# Single substitutions in a minibinder against a Bacillaceae class I SAM-dependent methyltransferase

Target methyltransferase sequence: MESTYLNCLALFGVGGAHPGGLNLTRRILSREKMDASTKVLDVGCGTGQTSAFISKQYQCHVTALDYNKIMLEKAKKRFHSMNLQIETQYGTAENLPFGNDTFDFILSESVTAFTDVSKSVPEYKRVLKPDGVLLAIEMMRETDVSEKQMKEILDFYGVKQLLNEQEWRTNFEKAGFEQIEVEKVELRPDIHKVDVSNDYSLSKQIDPSFYKIFEKHHHLSILYKDILGCGIFRCSV

Starting minibinder sequence (78 residues): DDKPIYGFLRFLLAGASSRESAGQAVDLFAEHFEDQKSKFSDPPLIYDKIDRSKKLVANAEGMPVDDIIARVDAILDD

Backbone model:
């Protein structure tokens, strides 16, 4: 998926770009039983902030996957500098390069909405162990939208679909998840840290025209504040 | 035109839930601008807005974060 917005985030090295940032993710993960035998897939790992946290905090076996080469290079740099042995994998959520029944957990932080969910969600179910859990923080439509509003949001963000809660549930159910817990995220999540960690990509190759992407994002987030929401999904058998 | 850079600060501020996190957003923006300043036509103007924003946030104890953000927006639009 080629998204100008996602590429902008990658070039600026923005970590924790979802509502709630790393603090929300830490809270979500703290509710799970993770230890040194646990295998976790961080699908759409970005700059590797969450993967690094999981590896350090829980000593889990973490695999960090991203389709964006800029993000993955920044993640590799982070893992190397922290002496973390995290497996990195270039790939897409729609066709995961892993065997069946591999992972105890899959974490998706604002990634699955940018995929064809009819392909990615079944792949999550396939690579999860029978008792495995999908943890997803995803953009979610809160109200009805006009065709024009929908087109503007999809075109700017490069998302494939803007699902409401029931549509997310339906996609998880179709893939074979039986227990789907949903929690809504506040529209103004606390951002304690934006990870601007990679001087090479951030300082030397950023065209000033990318600042207009942030400007438009700000405009749309205000204009569509009642439409654009975020859900936390915990999916299991 | 240098004004688009402020879109990044607005992006950082959108997630702020406190005076402290708004201050962190301004500080991160200042670090970013320091790295990128040679690409802009009027760095003194941007430095001035950063300084004013830092002072605003520092003096905003007890102020609701939405009011802090609105006042920073006013500085950026000035």
């Amino acid at each position: 998926m080629e998204s100008t917005y996602l590429n902008c985030l990658a070039l600026f090295g923005v970590g924790g770009a979802h509502p709630g940032g790393l603090n929300l993710t830490r809270r979500i993960l703290s509710r799970e039983k993770m230890d040194a035998s646990t295998k976790v897939l961080d699908v759409g790992c970005g700059t590797g902030q969450t993967s690094a946290f999981i590896s350090k905090q829980y000593q889990c076996h973490v695999t960090a996957l991203d389709y964006n080469k800029i993000m993955l290079e920044k993640a590799k740099k982070r893992f190397h500098s922290m002496n973390l042995q995290i497996e990195t994998q270039y790939g897409t959520a729609e066709n995961l390069p892993f065997g069946n029944d591999t992972f105890d957990f899959i974490l998706s932080e604002s990634v699955t909405a940018f995929t064809d969910v009819s392909k990615s969600v079944p792949e999550y179910k396939r690579v999860l162990k029978p008792d495995g859990v999908l943890l997803a923080i995803e953009m979610m439509r809160e109200t009805d939208v006009s065709e024009k509003q929908m087109k503007e949001i999809l075109d700017f963000y490069g998302v494939k679909q803007l699902l409401n809660e029931q549509e997310w549930r339906t996609n998880f159910e179709k893939a074979g998840f039986e227990q789907i817990e949903v929690e809504k995220v506040e529209l103004r999540p606390d951002i304690h840290k934006v990870d601007v960690s990679n001087d090479y990509s951030l300082s030397k190759q950023i065209d000033p025209s990318f600042y207009k992407i942030f400007e438009k994002h700000h405009h749309l987030s205000i204009l569509y504040k009642d439409i654009l929401g975020c859900g936390i999904f915990r999916c299991s058998v | 035109d240098d004004k688009p850079i402020y879109g990044f600060l607005r992006f950082l501020l959108a997630g702020a839930s406190s005076r402290e996190s708004a201050g962190q957003a301004v500080d991160l923006f200042a670090e970013h601008f320091e790295d990128q300043k040679s690409k802009f036509s009027d760095p003194p103007l941007i430095y001035d807005k950063i300084d004013r924003s830092k002072k605003l946030v520092a003096n905003a104890e007890g102020m609701p974060v939405d009011d802090i953000i609105a006042r920073v927006d006013a500085i950026l639009d000035d």

In the starting complex, binder helix 1 lay against a largely aromatic target surface that included F12, Y211, F214, H217 and H218. Binder helix 2 reached the target loop residues L202 and I206, as well as P208 and Y211.

All structures and outcomes described here were computed, and none was measured. Each round tested one substitution in the parent sequence, meaning the best design up to that point.

## Round 1: G7Y

When G7Y was introduced into the starting sequence, predicted binding improved greatly. The helix 1 glycine had only grazed the target, whereas tyrosine packed against target F214, E215 and H218. The ring probably filled vacant space, and replacing glycine may also have steadied the helix. G7Y was carried forward.

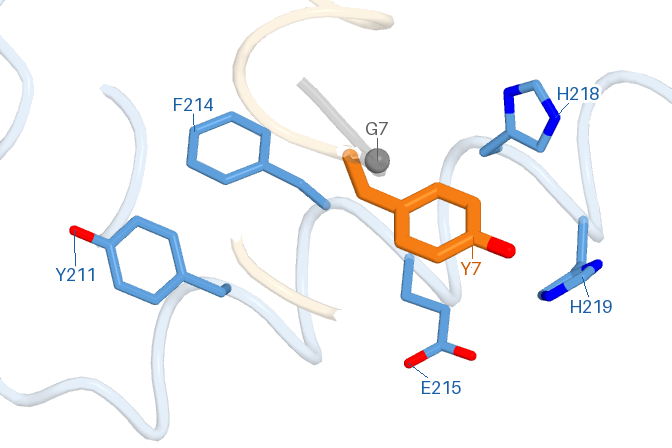
G7Y, with the old residue in gray, the new side chain in orange and target Y211, F214, E215, H218 and H219 in blue. Only one of the repeated predictions is pictured each time, with dashes for its possible hydrogen bonds; the text follows the consensus of the predictions, so the two can differ.

## Round 2: F8I

What F8I produced was weaker predicted binding. Isoleucine at this helix 1 position still met target F12, Y211 and F214 but no longer reached L202, suggesting that a shorter, branched side chain underfilled the pocket. F8 was retained.

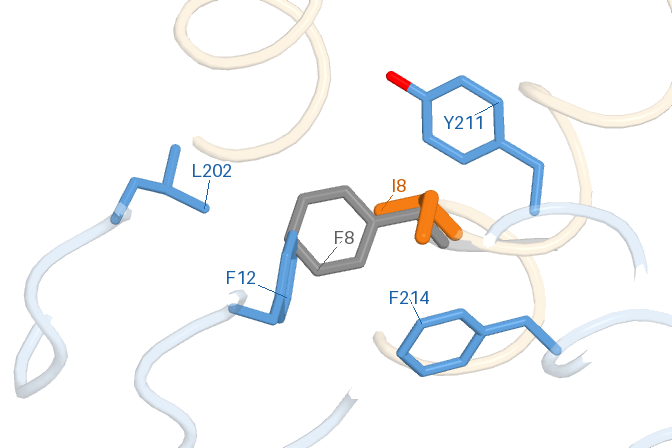
F8I beside target F12, L202, Y211 and F214.

## Round 3: I5W

The I5W variant's modelled grip on the target was much looser than before. Tryptophan kept the helix 1 isoleucine's contact with target Y211 and added P208, so the contacts alone did not explain the decline. The bulky indole may have fitted poorly. I5 was retained.

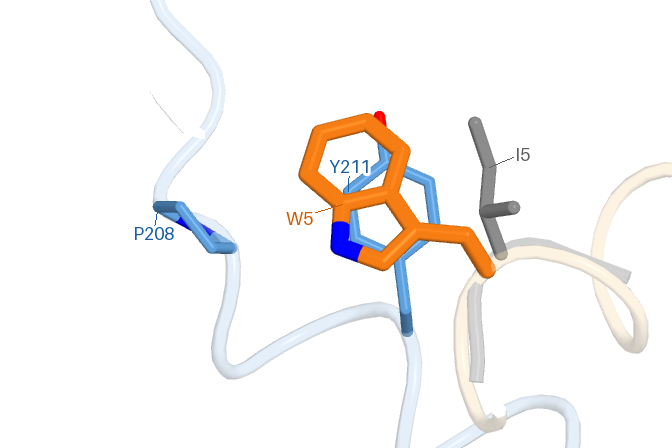
I5W beside target P208 and Y211.

## Round 4: K39F

With K39F, predicted binding came out stronger than for the parent sequence. This helix 2 position gave up a hydrogen bond to the target I206 backbone, kept its contact with P208 and gained packing against Q205. Binder D35 and Q36 formed hydrogen bonds to target Q205, while Q36 lost one to the target K204 backbone and binder F11 left target L9. A closer fit around Q205 plausibly outweighed the losses. K39F was carried forward.

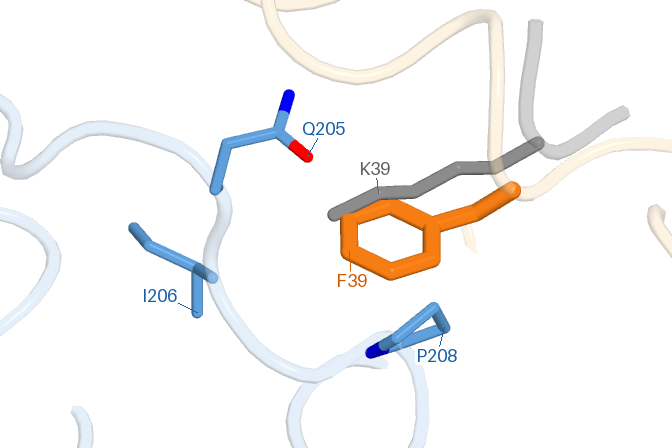
K39F beside target Q205, I206 and P208.

## Round 5: L12M

L12M was predicted to favor complex formation. Both side chains rested against target Y200 from helix 1, but binder F8 now touched Y200 too. Flexible, unbranched methionine may have let these rings settle together. L12M was carried forward.

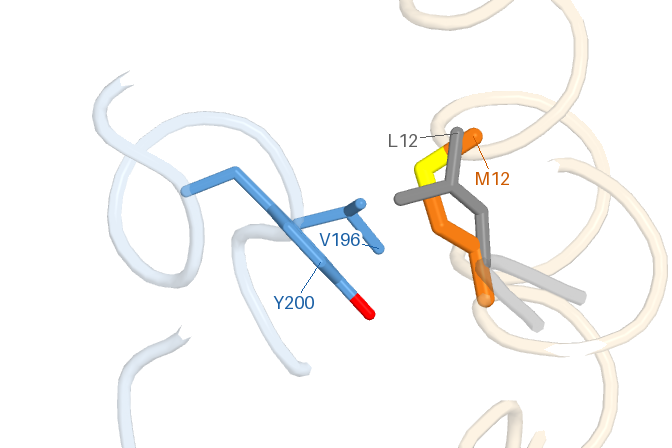
L12M beside target V196 and Y200.

## Round 6: A25S

When A25S was introduced into the parent sequence, predicted binding held steady. The helix 2 alanine had brushed target V196, and serine formed a hydrogen bond to target N198. That bond may only have repaid the cost of displacing water. A25S was not adopted.

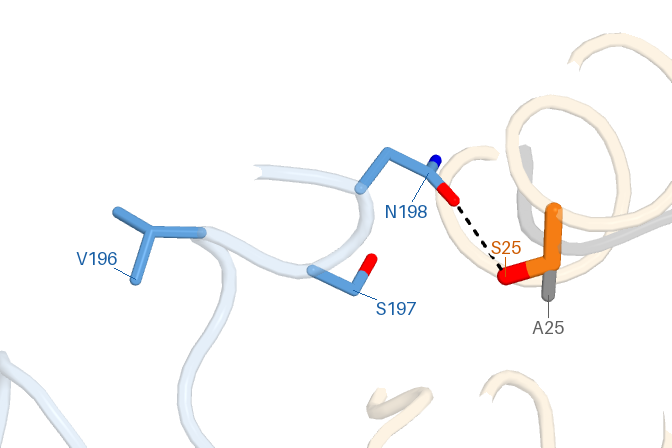
A25S beside target V196, S197 and N198.

## Round 7: Q24K

Q24K produced essentially unaltered binding in the prediction. A hydrogen bond from helix 2 to the target V196 backbone gave way to packing against target N198, apparently an even exchange. Q24 was retained.

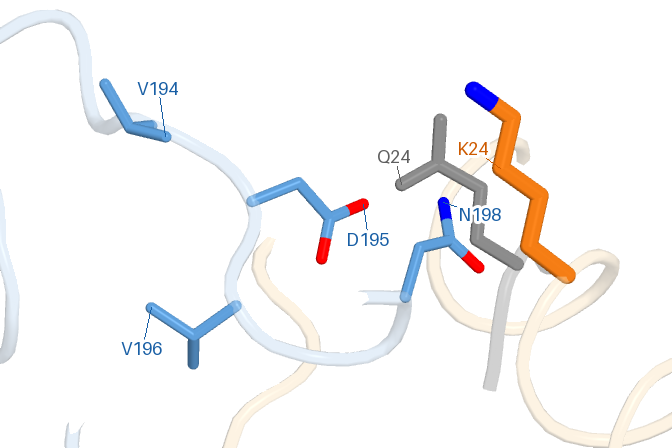
Q24K beside target V194, D195, V196 and N198.

## Round 8: F39I

The F39I variant's computed grip was looser than that of the parent sequence. Isoleucine touched target P208 but not Q205, and binder D35 lost its hydrogen bonds to target Q205 and its packing against K204. Hydrophobicity alone seemed insufficient without the reach of the ring. F39 was retained.

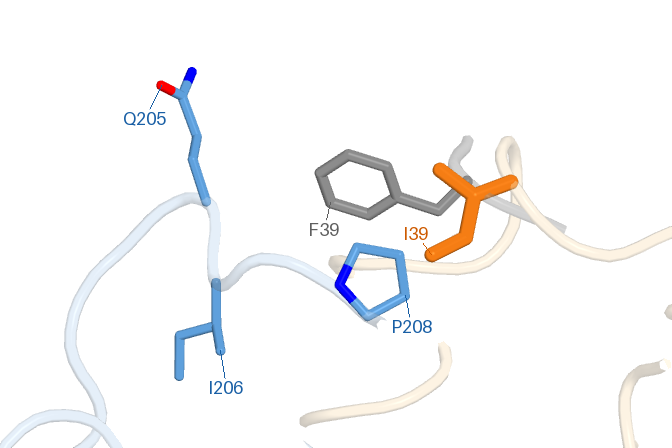
F39I beside target Q205, I206 and P208.

## Round 9: F8Q

With F8Q, predicted binding came out far weaker than for the parent sequence. Glutamine stayed against target F12, Y211 and F214 but lost Y200 and L202, and binder L28 also parted from target L202. Burying a polar amide among aromatic rings could explain why it fared worse than isoleucine had. F8 was retained.

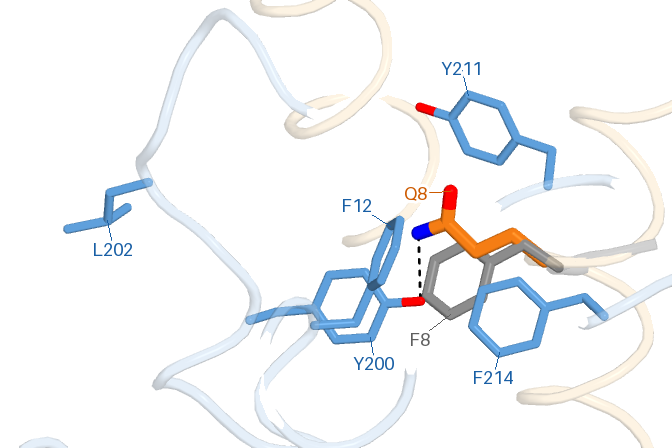
F8Q beside target F12, Y200, L202, Y211 and F214.

## Round 10: S21E

S21E was predicted to leave complex formation largely unaffected. The helix 2 serine had made marginal contact with target V196, whereas glutamate lay against both K193 and V196. Binder Y7 meanwhile lost target H219, which may have offset any gain. S21E was not adopted.

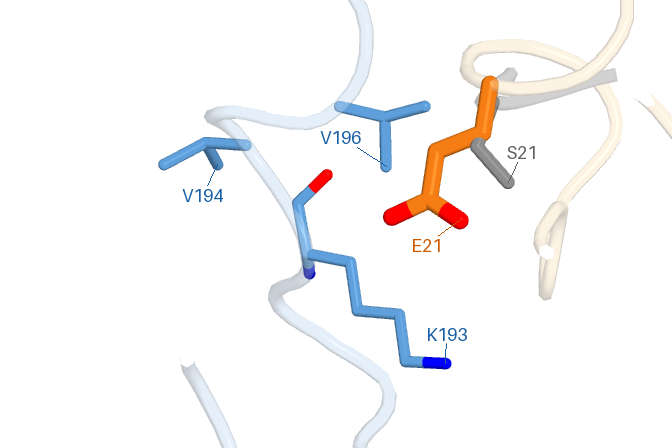
S21E beside target K193, V194 and V196.

## Round 11: Y7M

When Y7M was introduced into the parent sequence, predicted binding declined. Methionine preserved packing with target F214, E215 and H218 but missed H219, and a new hydrogen bond from binder S21 to target D195 did not compensate. A broad ring probably covered this helical surface better than a slender chain. Y7 was retained.

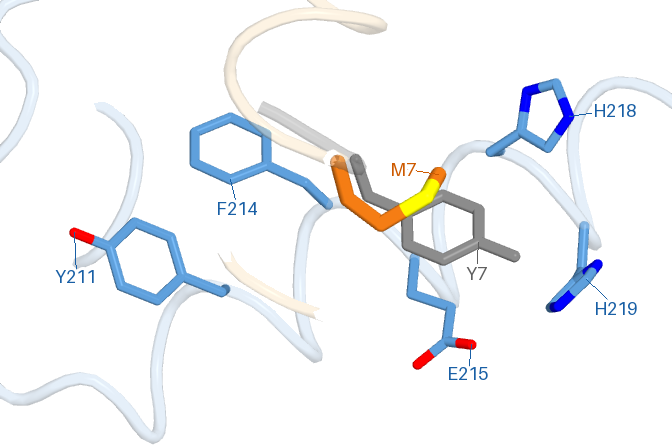
Y7M beside target Y211, F214, E215, H218 and H219.

## Round 12: H32V

What H32V produced was weaker modelled binding. The helix 2 histidine had packed against target F12, L202 and Y211 and hydrogen-bonded to Y211. Valine kept only L202, and binder F8 and D35 also lost contacts. Both the size and the polarity of the imidazole may have mattered. H32 was retained.

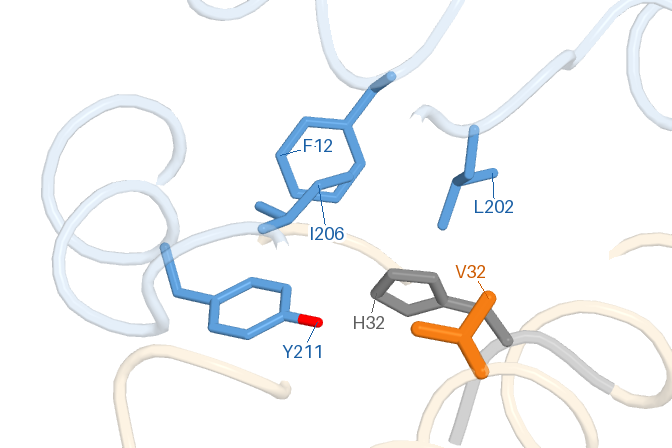
H32V beside target F12, L202, I206 and Y211.

## Round 13: F11R

The F11R variant's predicted hold on the target was looser than before. The helix 1 phenylalanine had sat among target V14, Y200, F214 and H217, of which arginine kept only F214. Binder P4 and Y7 lost packing as well, suggesting that a charge in this mostly nonpolar pocket disturbed the seating of the helix. F11 was retained.

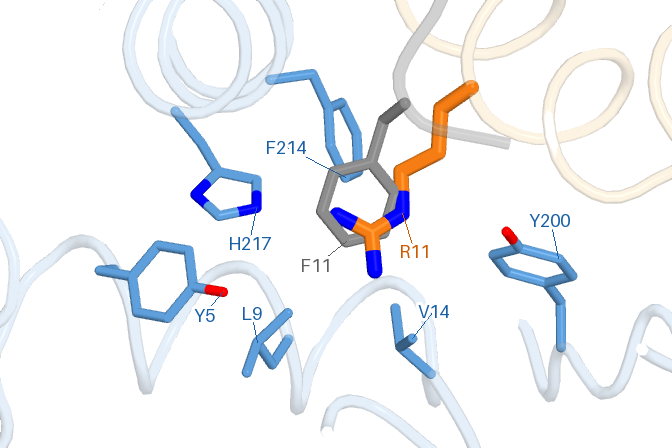
F11R beside target V14, Y200, F214 and H217.

## Round 14: S17T

With S17T, computed binding came out about equal to that of the parent sequence. The loop serine had skimmed target H192 and V194, while threonine packed against K193 and hydrogen-bonded to D195. Binder Y7 lost target H219, and the exchange brought no evident benefit. S17 was retained.

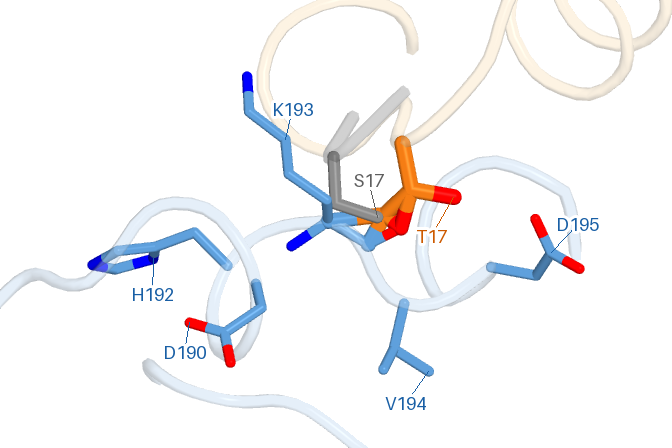
S17T beside target H192, K193, V194 and D195.

## Round 15: F40G

F40G was predicted to strongly disfavor complex formation. Removing the ring abolished this loop position's packing against target Y211. Binder D35 also lost its contacts with target K204 and Q205, and binder D2 came near the like-charged target E215. The phenylalanine probably helped anchor the end of helix 2, which flexible glycine could not do. F40 was retained.

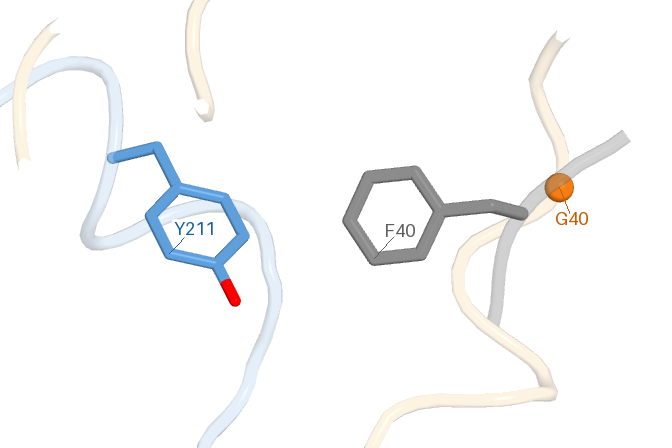
F40G beside target Y211.

## Round 16: S17D

When S17D was introduced, predicted binding stayed about level. In place of serine's glancing contacts, aspartate packed against target V194 and hydrogen-bonded to its backbone, and binder S21 also reached V194. As with threonine, added contact with this loop seemed worth little, perhaps because water competed for it. S17D was not adopted.

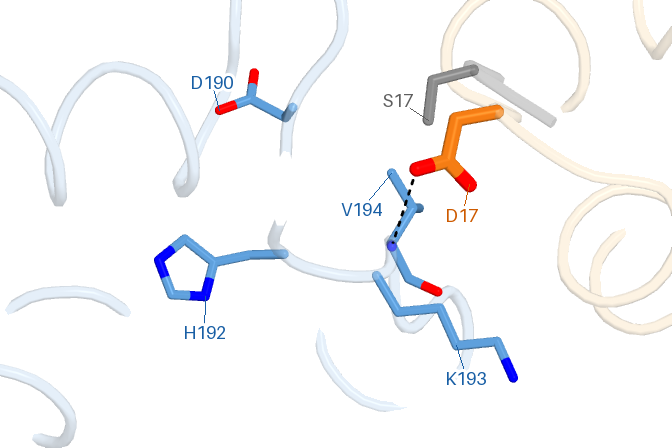
S17D beside target D190, H192, K193 and V194.

## Round 17: Q24R

Q24R produced no appreciable change in predicted binding. Arginine replaced the hydrogen bond to the target V196 backbone with a salt bridge to target D195. Together with the lysine result, this suggested that long polar side chains were roughly interchangeable here. Q24 was retained.

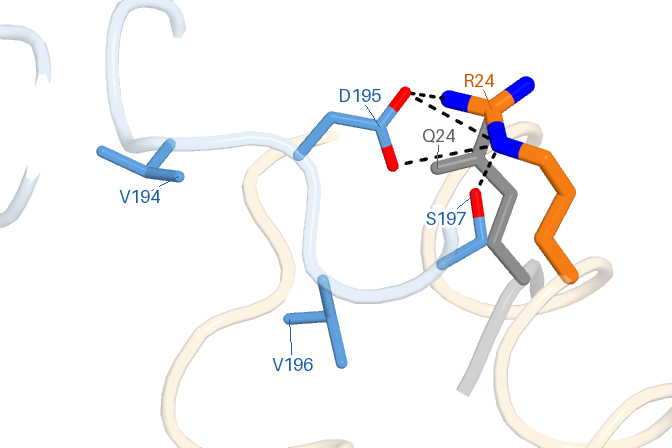
Q24R beside target V194, D195, V196 and S197.

## Round 18: F11M

The F11M variant's modelled grip was far looser than before. Methionine kept target Y200 and F214 but lost V14 and H217. Binder Y7 also lost target H219, and binder D35 its hydrogen bond to the target Q205 backbone. The pocket appeared to need the shape of the ring, although the contacts did not explain why methionine fared worse than arginine. F11 was retained.

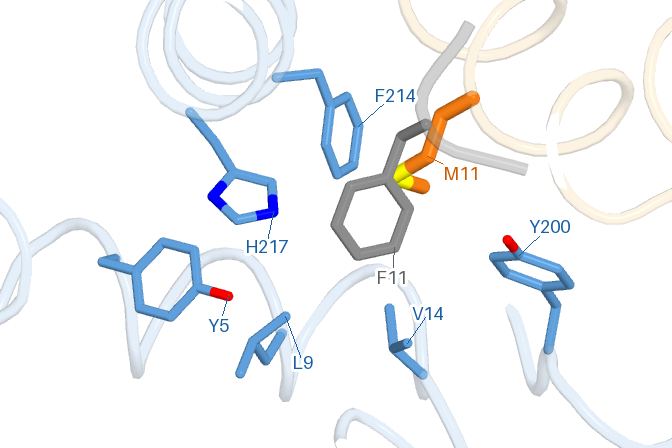
F11M beside target V14, Y200, F214 and H217.

## Final design

The best design overall was G7Y/L12M/K39F. It was predicted to bind far better than the starting sequence, and its interface was modelled with confidence.

Final sequence: DDKPIYYFLRFMLAGASSRESAGQAVDLFAEHFEDQKSFFSDPPLIYDKIDRSKKLVANAEGMPVDDIIARVDAILDD

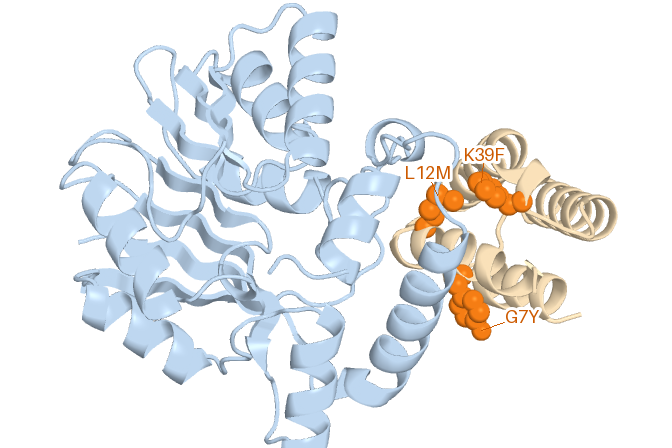
The final complex, with the target in pale blue, the binder in pale orange and the G7Y/L12M/K39F side chains as orange spheres.

## What the target wants from a binder

The predictions favored aromatic packing from binder helix 1 around target F214, with tyrosine at position 7 and phenylalanine at positions 8 and 11. Methionine was preferred to leucine at binder position 12, next to target Y200. Around target Y211, they favored keeping binder I5, the hydrogen-bonding ring of H32 and the loop residue F40. Phenylalanine at binder position 39 suited target Q205 and P208 and appeared to support the nearby hydrogen bonds of binder D35.

The predictions disfavored every tested replacement of these rings, whether with an aliphatic, polar or charged side chain or with glycine. Bulk was not useful everywhere, since tryptophan at binder position 5 was strongly disfavored. Binder positions 17, 21, 24 and 25, which faced target residues 192–198, tolerated the polar substitutions tried, but new hydrogen bonds or a salt bridge there brought no predicted gain.